Client: The target is the cyanovirin-N homolog from Tuber borchii: MSYADSSRNAVLTNGGRTLRAECRNADGNWVTSELDLDTCIGNPNGFLGWGMQNFSHSSEDIKLEEGGRKLTCRPKTVDGGFRERQGIDLNRIQNVNGRLVFQ

The starting minibinder is: DKEEKKELKREDEKLKLILNYFELNGKEVPQDPFEDIAERAEEILKKFGYKSEKVRTLAKEVISAAKNIPNFEDKFSEVKNKMEKLIKELEKLL

Predicted complex (target, then binder):
């Protein structure tokens, strides 16, 4: 299950580090919620991984794809080069009563 | 010397990052890192293998496990185990 199943108009803000979406709450109303992806995604030497931090500090051209279900970017390696575009499914982000949460 | 120590520290850092990635993402890693792991171990063997027989042996074992074990779960377990040992031996050289 993904936040995208019950959310709309997902975009990235703050240079790609923040996920913003209108999430349906328990009352059926659409509420805007944001999640700072740098709290839950990192860049281990040019990969994108959950439970890590600050991916945006070393990535460029950060995009949402697949209707908000996938985050892509060009992450930097420890040696300073950039990998070809990498992606991570946003399946660890849920809509909990109108609020985006990493779980 | 100084430049060699900096390179060794960078390779150690890359291995630790990949190990942490494995630990936090498990067998469902978003990207398959085994080719990169083999490349890192090959670089370590090439540049630092002369400094330690244990580093040579462990780097070769990491390369072999990453390239030759066909079952993903077995490969994940074996590569992780050998990387942990390789990191420990590399850090003795720092």
């Amino acid at each position: 299950m993904s936040y995208a199943d019950s959310s709309r108009n997902a975009v990235l803000t703050n240079g790609g580090r923040t996920l913003r979406a209108e999430c349906r709450n328990a009352d059926g109303n659409w509420v805007t919620s944001e999640l700072d992806l740098d709290t839950c995604i990192g860049n281990p030497n040019g990969f994108l991984g959950w439970g890590m931090q600050n991916f945006s500090h070393s990535s460029e051209d950060i995009k949402l794809e697949e209707g908000g279900r996938k985050l892509t970017c060009r992450p930097k390696t420890v040696d300073g080069g950039f990998r070809e575009r990498q992606g991570i499914d946003l399946n660890r982000i849920q809509n909990v009563n109108g609020r985006l949460v990493f779980q | 010397d100084k430049e060699e120590k900096k390179e060794l520290k960078r390779e150690d850092e890359k291995l630790k990052l990949i190990l942490n990635y494995f630990e936090l993402n498990g067998k469902e890693v978003p990207q398959d890192p085994f080719e990169d792991i083999a490349e890192r171990a090959e670089e370590i063997l090439k540049k630092f293998g002369y400094k330690s027989e244990k580093v040579r042996t462990l780097a070769k074992e990491v390369i072999s496990a990453a390239k030759n074990i066909p079952n993903f779960e077995d490969k994940f377990s074996e590569v992780k185990n050998k990387m942990e040992k390789l990191i420990k031996e590399l850090e003795k050289l720092l």

Consultant: All structures and binding outcomes here are predicted, and none is measured.

Client: The first round swaps the binder's Q to E at position 31. What happens?

Consultant: Predicted affinity rises sharply, and this becomes the baseline. In helix 2, Q31 rests against the target's F47 and hydrogen-bonds to the backbone of L48 and G87, whereas E31 has no lasting contact. Elsewhere, binder P30 leaves target I88, while binder Y21 gains packing and a backbone hydrogen bond with target L48. Helix 1 may settle better, but the contacts hardly explain so large a gain.

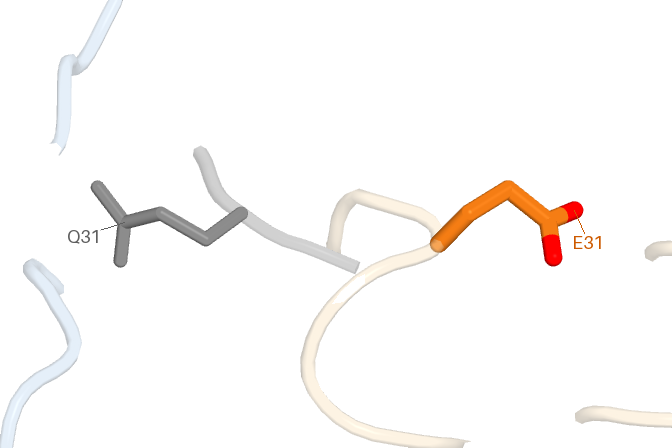
Q to E at position 31, with no target residue near enough to draw; close-ups show old side chains in gray, new ones in orange and target residues in blue. Dashes in these pictures mark polar contacts in a single prediction; the text goes by what most predictions agree on, which may be fewer bonds.

Client: What about N to K at position 20, Y to M at position 21 and D to E at position 32?

Consultant: Together they are predicted to strengthen binding, and all three carry forward. In helix 1, K20 lies against the target's M52, which N20 only grazes. Binder M21 keeps the tyrosine's contacts with target P44, F47 and G49 but loses L48. Either acid at position 32 just brushes F47. Long, flexible side chains may suit this largely nonpolar surface, though no single swap can take the credit.

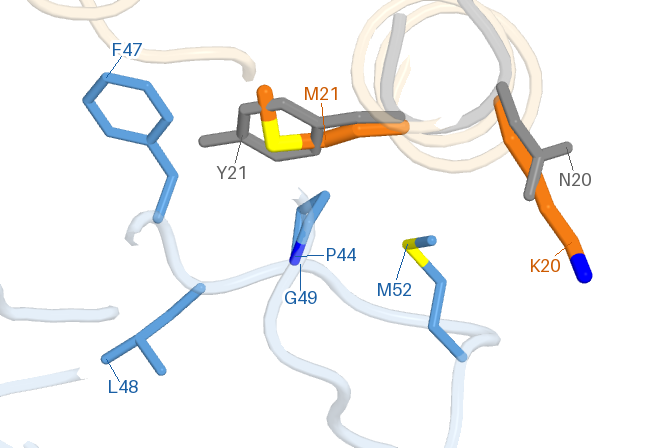
Y to M at position 21 and N to K at position 20, with target P44, F47, L48, G49 and M52.

Client: Next come R to Y at position 10, K to T at position 14 and E to L at position 32.

Consultant: This variant is far less likely to bind, by the model, so the baseline stays. In helix 1, R10 and K14 both touch the target's V78 and form salt bridges with its D79. The variant cannot be placed reliably, so its contacts are unknown. Removing both positive partners of D79 is a plausible cause, although position 32 changes too.

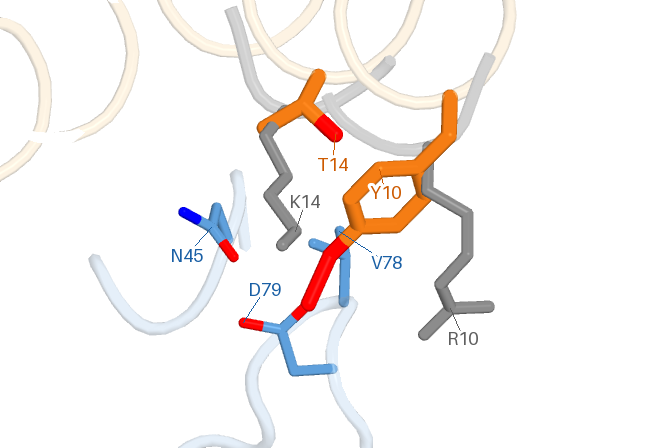
K to T at position 14 and R to Y at position 10, with target N45, V78 and D79.

Client: And L to K at position 17 with M to Y at position 21?

Consultant: Predicted affinity falls, and neither swap is kept. Binder Y21 recovers its backbone hydrogen bond to target L48, and K17, also in helix 1, keeps the leucine's contact with target P44 while reaching V78. Binder R10 loses its packing on V78, and E32 gains a hydrogen bond to target Q86 but approaches the like-charged E84. A charge beside nonpolar P44 may cost more than the new bonds repay.

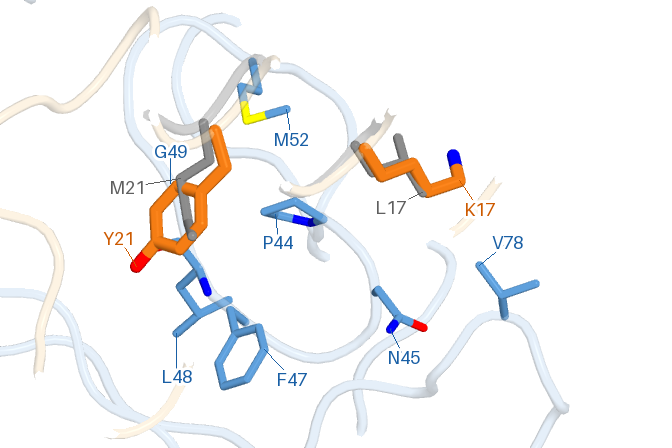
M to Y at position 21 and L to K at position 17, with target residues including P44, F47, L48 and V78.

Client: How do P to V at position 33 and R to I at position 40 fare?

Consultant: The pair is predicted to strengthen binding and joins the baseline. In helix 2, V33 sits against the target's F47 as the proline does, and I40 skims target N45 where R40 has no regular partner. Binder E32 gains a hydrogen bond to target Q86, while binder I18 and M21 lose some packing. Valine restores a backbone NH and stays nonpolar, which might help the helix fit, but the swaps are not separated.

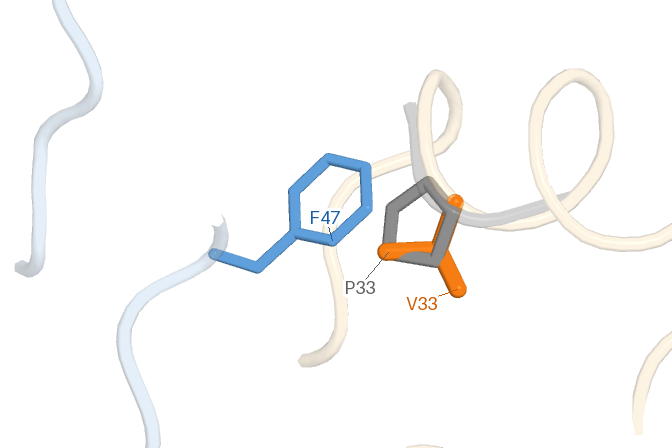
P to V at position 33, with target F47.

Client: What follows from L to I at position 24, N to W at position 25 and D to Y at position 36?

Consultant: Predicted affinity falls steeply, leaving the baseline in place. In helix 1, L24 touches the target's G51 and N25 hydrogen-bonds to its W50 backbone. In helix 2, D36 bonds to target N45 and pairs with R83. No trustworthy arrangement emerges for the variant. Bulky rings may not fit where those small polar residues sit, though the blame cannot be divided.

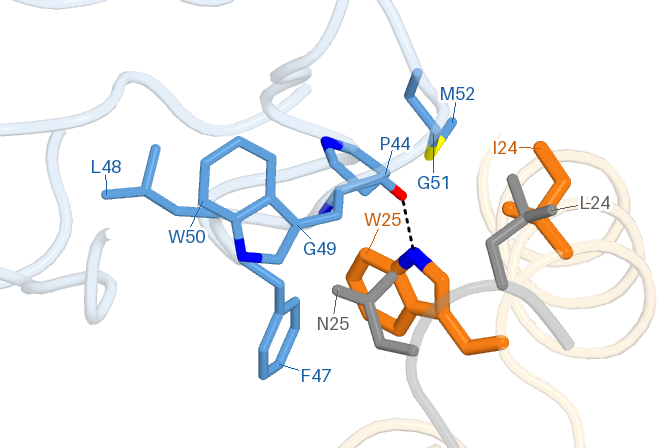
N to W at position 25 and L to I at position 24, with target residues including G49, W50 and G51.

Client: Take I to L at position 18 with E to V at position 78.

Consultant: Predicted affinity is about unchanged, so neither is adopted. In helix 1, I18 scarcely reaches the target's P44, whereas L18 nestles against P44, N45 and F47. The binder's position 78, in helix 4, makes no lasting target contact either way. The added packing brings no clear benefit in this pairing.

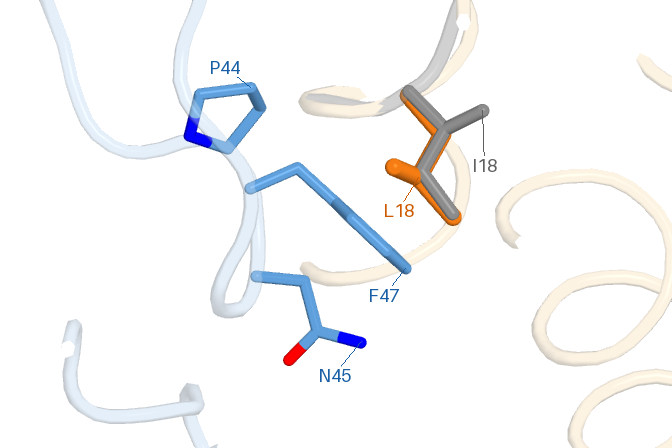
I to L at position 18, with target P44, N45 and F47.

Client: What of R to Y at position 10 and L to V at position 17?

Consultant: They are predicted to weaken binding and are dropped. Binder Y10 only grazes the target's V78 and D79, giving up the arginine's salt bridge. Binder V17 still touches target P44, with a shorter side chain. The lost charge pair is a likely contributor, but the smaller residue could matter too.

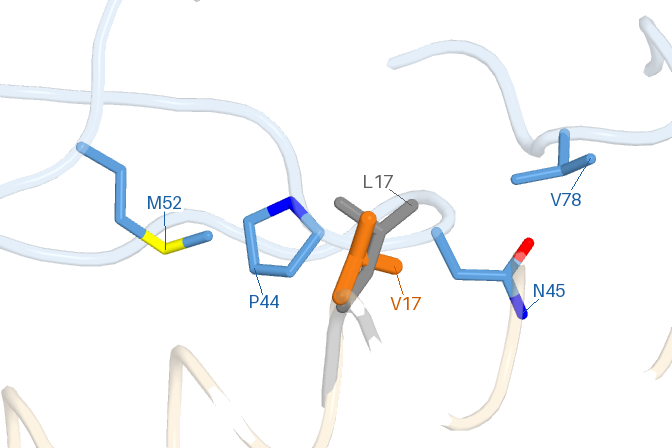
L to V at position 17, with target P44, N45, M52 and V78.

Client: And D to E at position 36 alone?

Consultant: Modelled binding holds level, and the baseline keeps D36. Both acids hydrogen-bond to the target's N45, lean on F47 and form a salt bridge with R83. The site appears to tolerate the extra length.

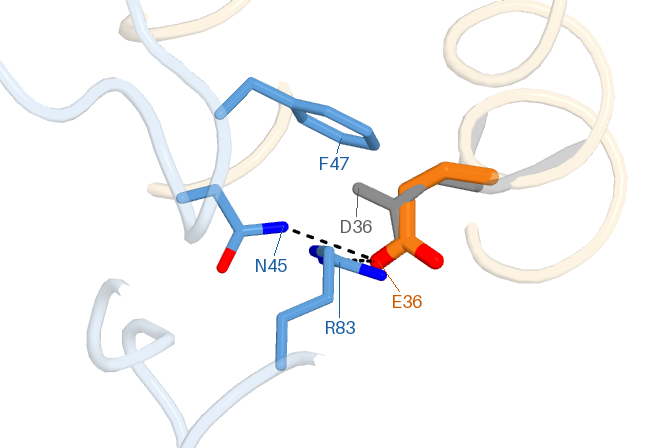
D to E at position 36, with target N45, F47 and R83.

Client: The next round has L to K at position 17 and L to R at position 24.

Consultant: That design is less likely to bind, by the model, so both leucines stay. Binder K17 again touches target P44 and V78, while R24 keeps the contact with target G51 and adds a hydrogen bond to its backbone. Both variants containing K17 lose ground, suggesting that leucine suits this nonpolar spot better, though that swap never appears alone.

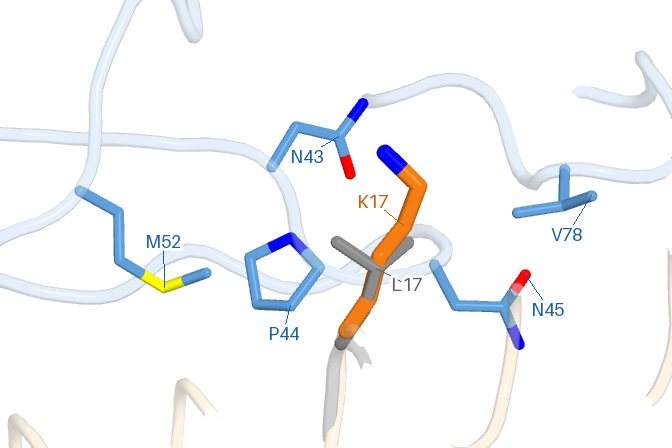
L to K at position 17, with target N43, P44, N45, M52 and V78.

Client: How about R to K at position 10, M to L at position 21 and D to E at position 36?

Consultant: Predicted affinity hardly moves, and the baseline stands. Binder K10 keeps target V78 but loses the salt bridge to D79. Binder L21 keeps target P44 but loses F47, and E36 preserves the aspartate's contacts. The bridge from position 10 thus seems dispensable here, so its loss alone may not explain the results with tyrosine.

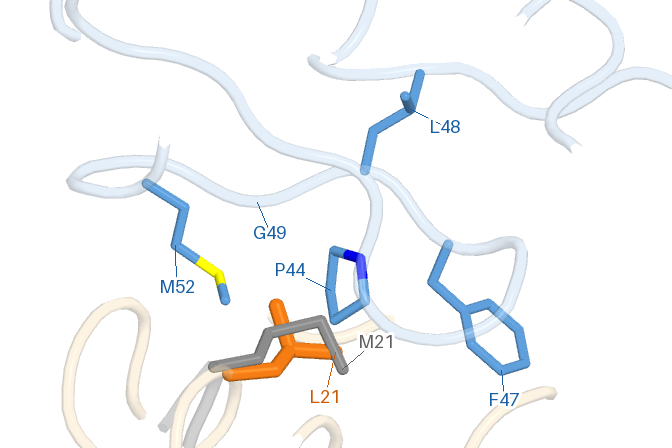
M to L at position 21, with target P44, F47, L48, G49 and M52.

Client: Then M to H at position 21, E to M at position 32 and V to M at position 33?

Consultant: These are predicted to weaken binding, and none is retained. Binder H21 trades contact with target F47 for a backbone hydrogen bond to L48. Binder M32 loses the hydrogen bond to target Q86 and lies against the charged R83 and E84, while M33 stays on F47. A polar ring on a greasy patch, or a greasy chain among charges, could be responsible.

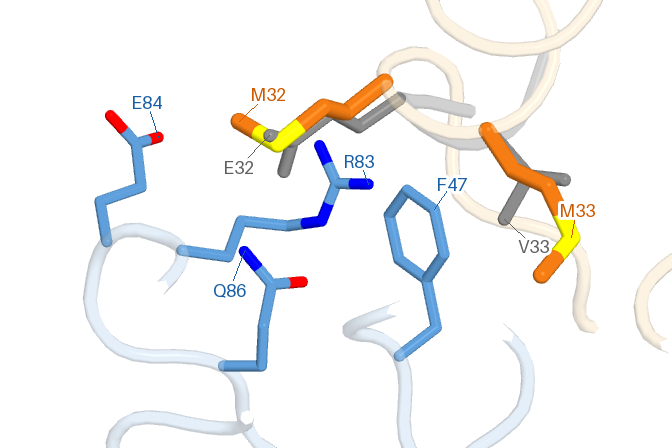
E to M at position 32 and V to M at position 33, with target F47, R83, E84 and Q86.

Client: What about E to I at position 7, E to L at position 13 and D to A at position 36?

Consultant: The variant is about as likely to bind, by the model, so the baseline remains. In helix 1, position 7 stays clear of the target and position 13 still touches its V78. Binder A36 keeps target F47 but loses the bonds to N45 and R83. Those bonds look nonessential, unless the other swaps compensate.

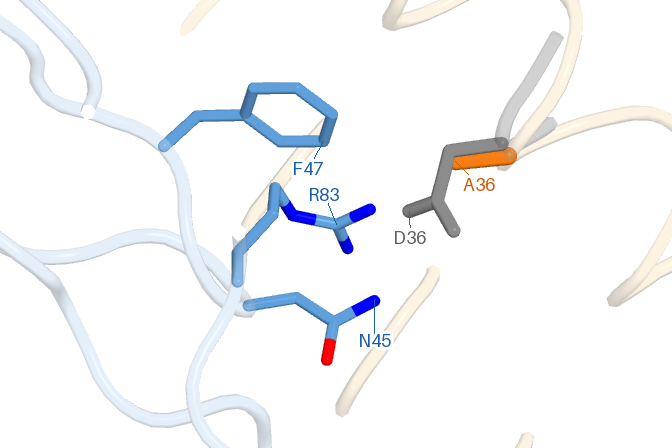
D to A at position 36, with target N45, F47 and R83.

Client: And I to L at position 18 with F to M at position 22?

Consultant: Predicted affinity rises slightly, and both are kept. Binder L18 again extends a glancing touch on target P44 into packing with P44, N45 and F47. Position 22, in helix 1, has no lasting target contact before or after. Since the earlier L18 pairing comes out level, M22 may help indirectly, but the contacts do not show how.

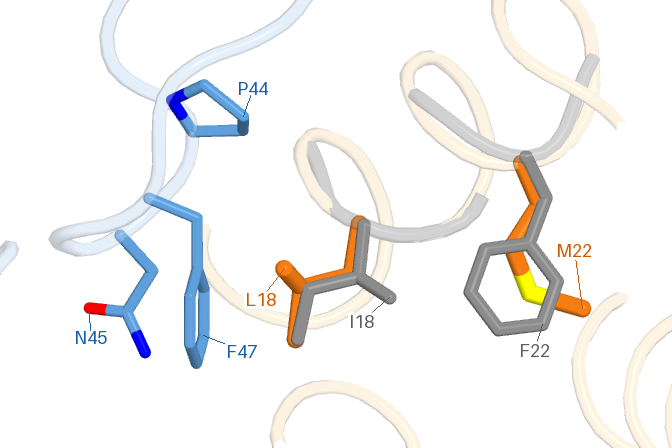
I to L at position 18 and F to M at position 22, with target P44, N45 and F47.

Client: Which design is best overall?

Consultant: That one, with predicted binding far stronger than the start's: DKEEKKELKREDEKLKLLLKMMELNGKEVPEEVFEDIAEIAEEILKKFGYKSEKVRTLAKEVISAAKNIPNFEDKFSEVKNKMEKLIKELEKLL

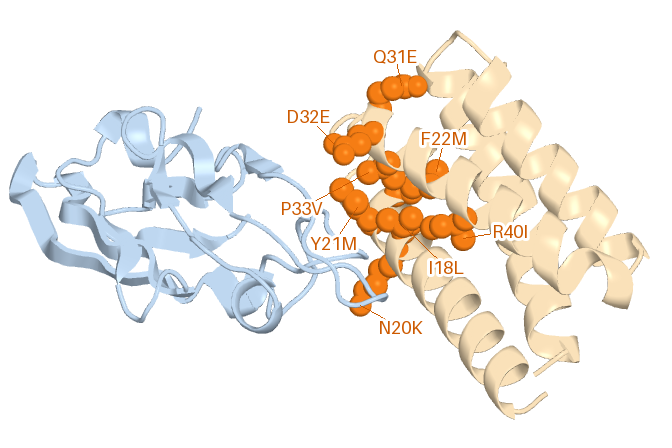
The final complex, with the target pale blue, the binder pale orange and side chains that differ from the start as orange spheres.

Client: So what does this target want from a binder?

Consultant: The predictions favor aliphatic side chains or methionine over the target's P44 and F47 loop, supplied by binder L17, L18, M21 and V33. Alongside, binder K20 and L24 cover target M52 and G51, and the small polar N25 bonds to the target's W50 backbone. They also favor positive residues at binder positions 10 and 14, near target D79, and E over Q at position 31, the only gain traced to a single swap. Binder E32 borders F47, and position 36 accepts either acid or, in one combination, alanine.

From combined swaps, they argue against removing both positive charges, putting lysine at position 17, or placing large rings at positions 25 and 36. Extra contacts alone do not reliably raise predicted affinity.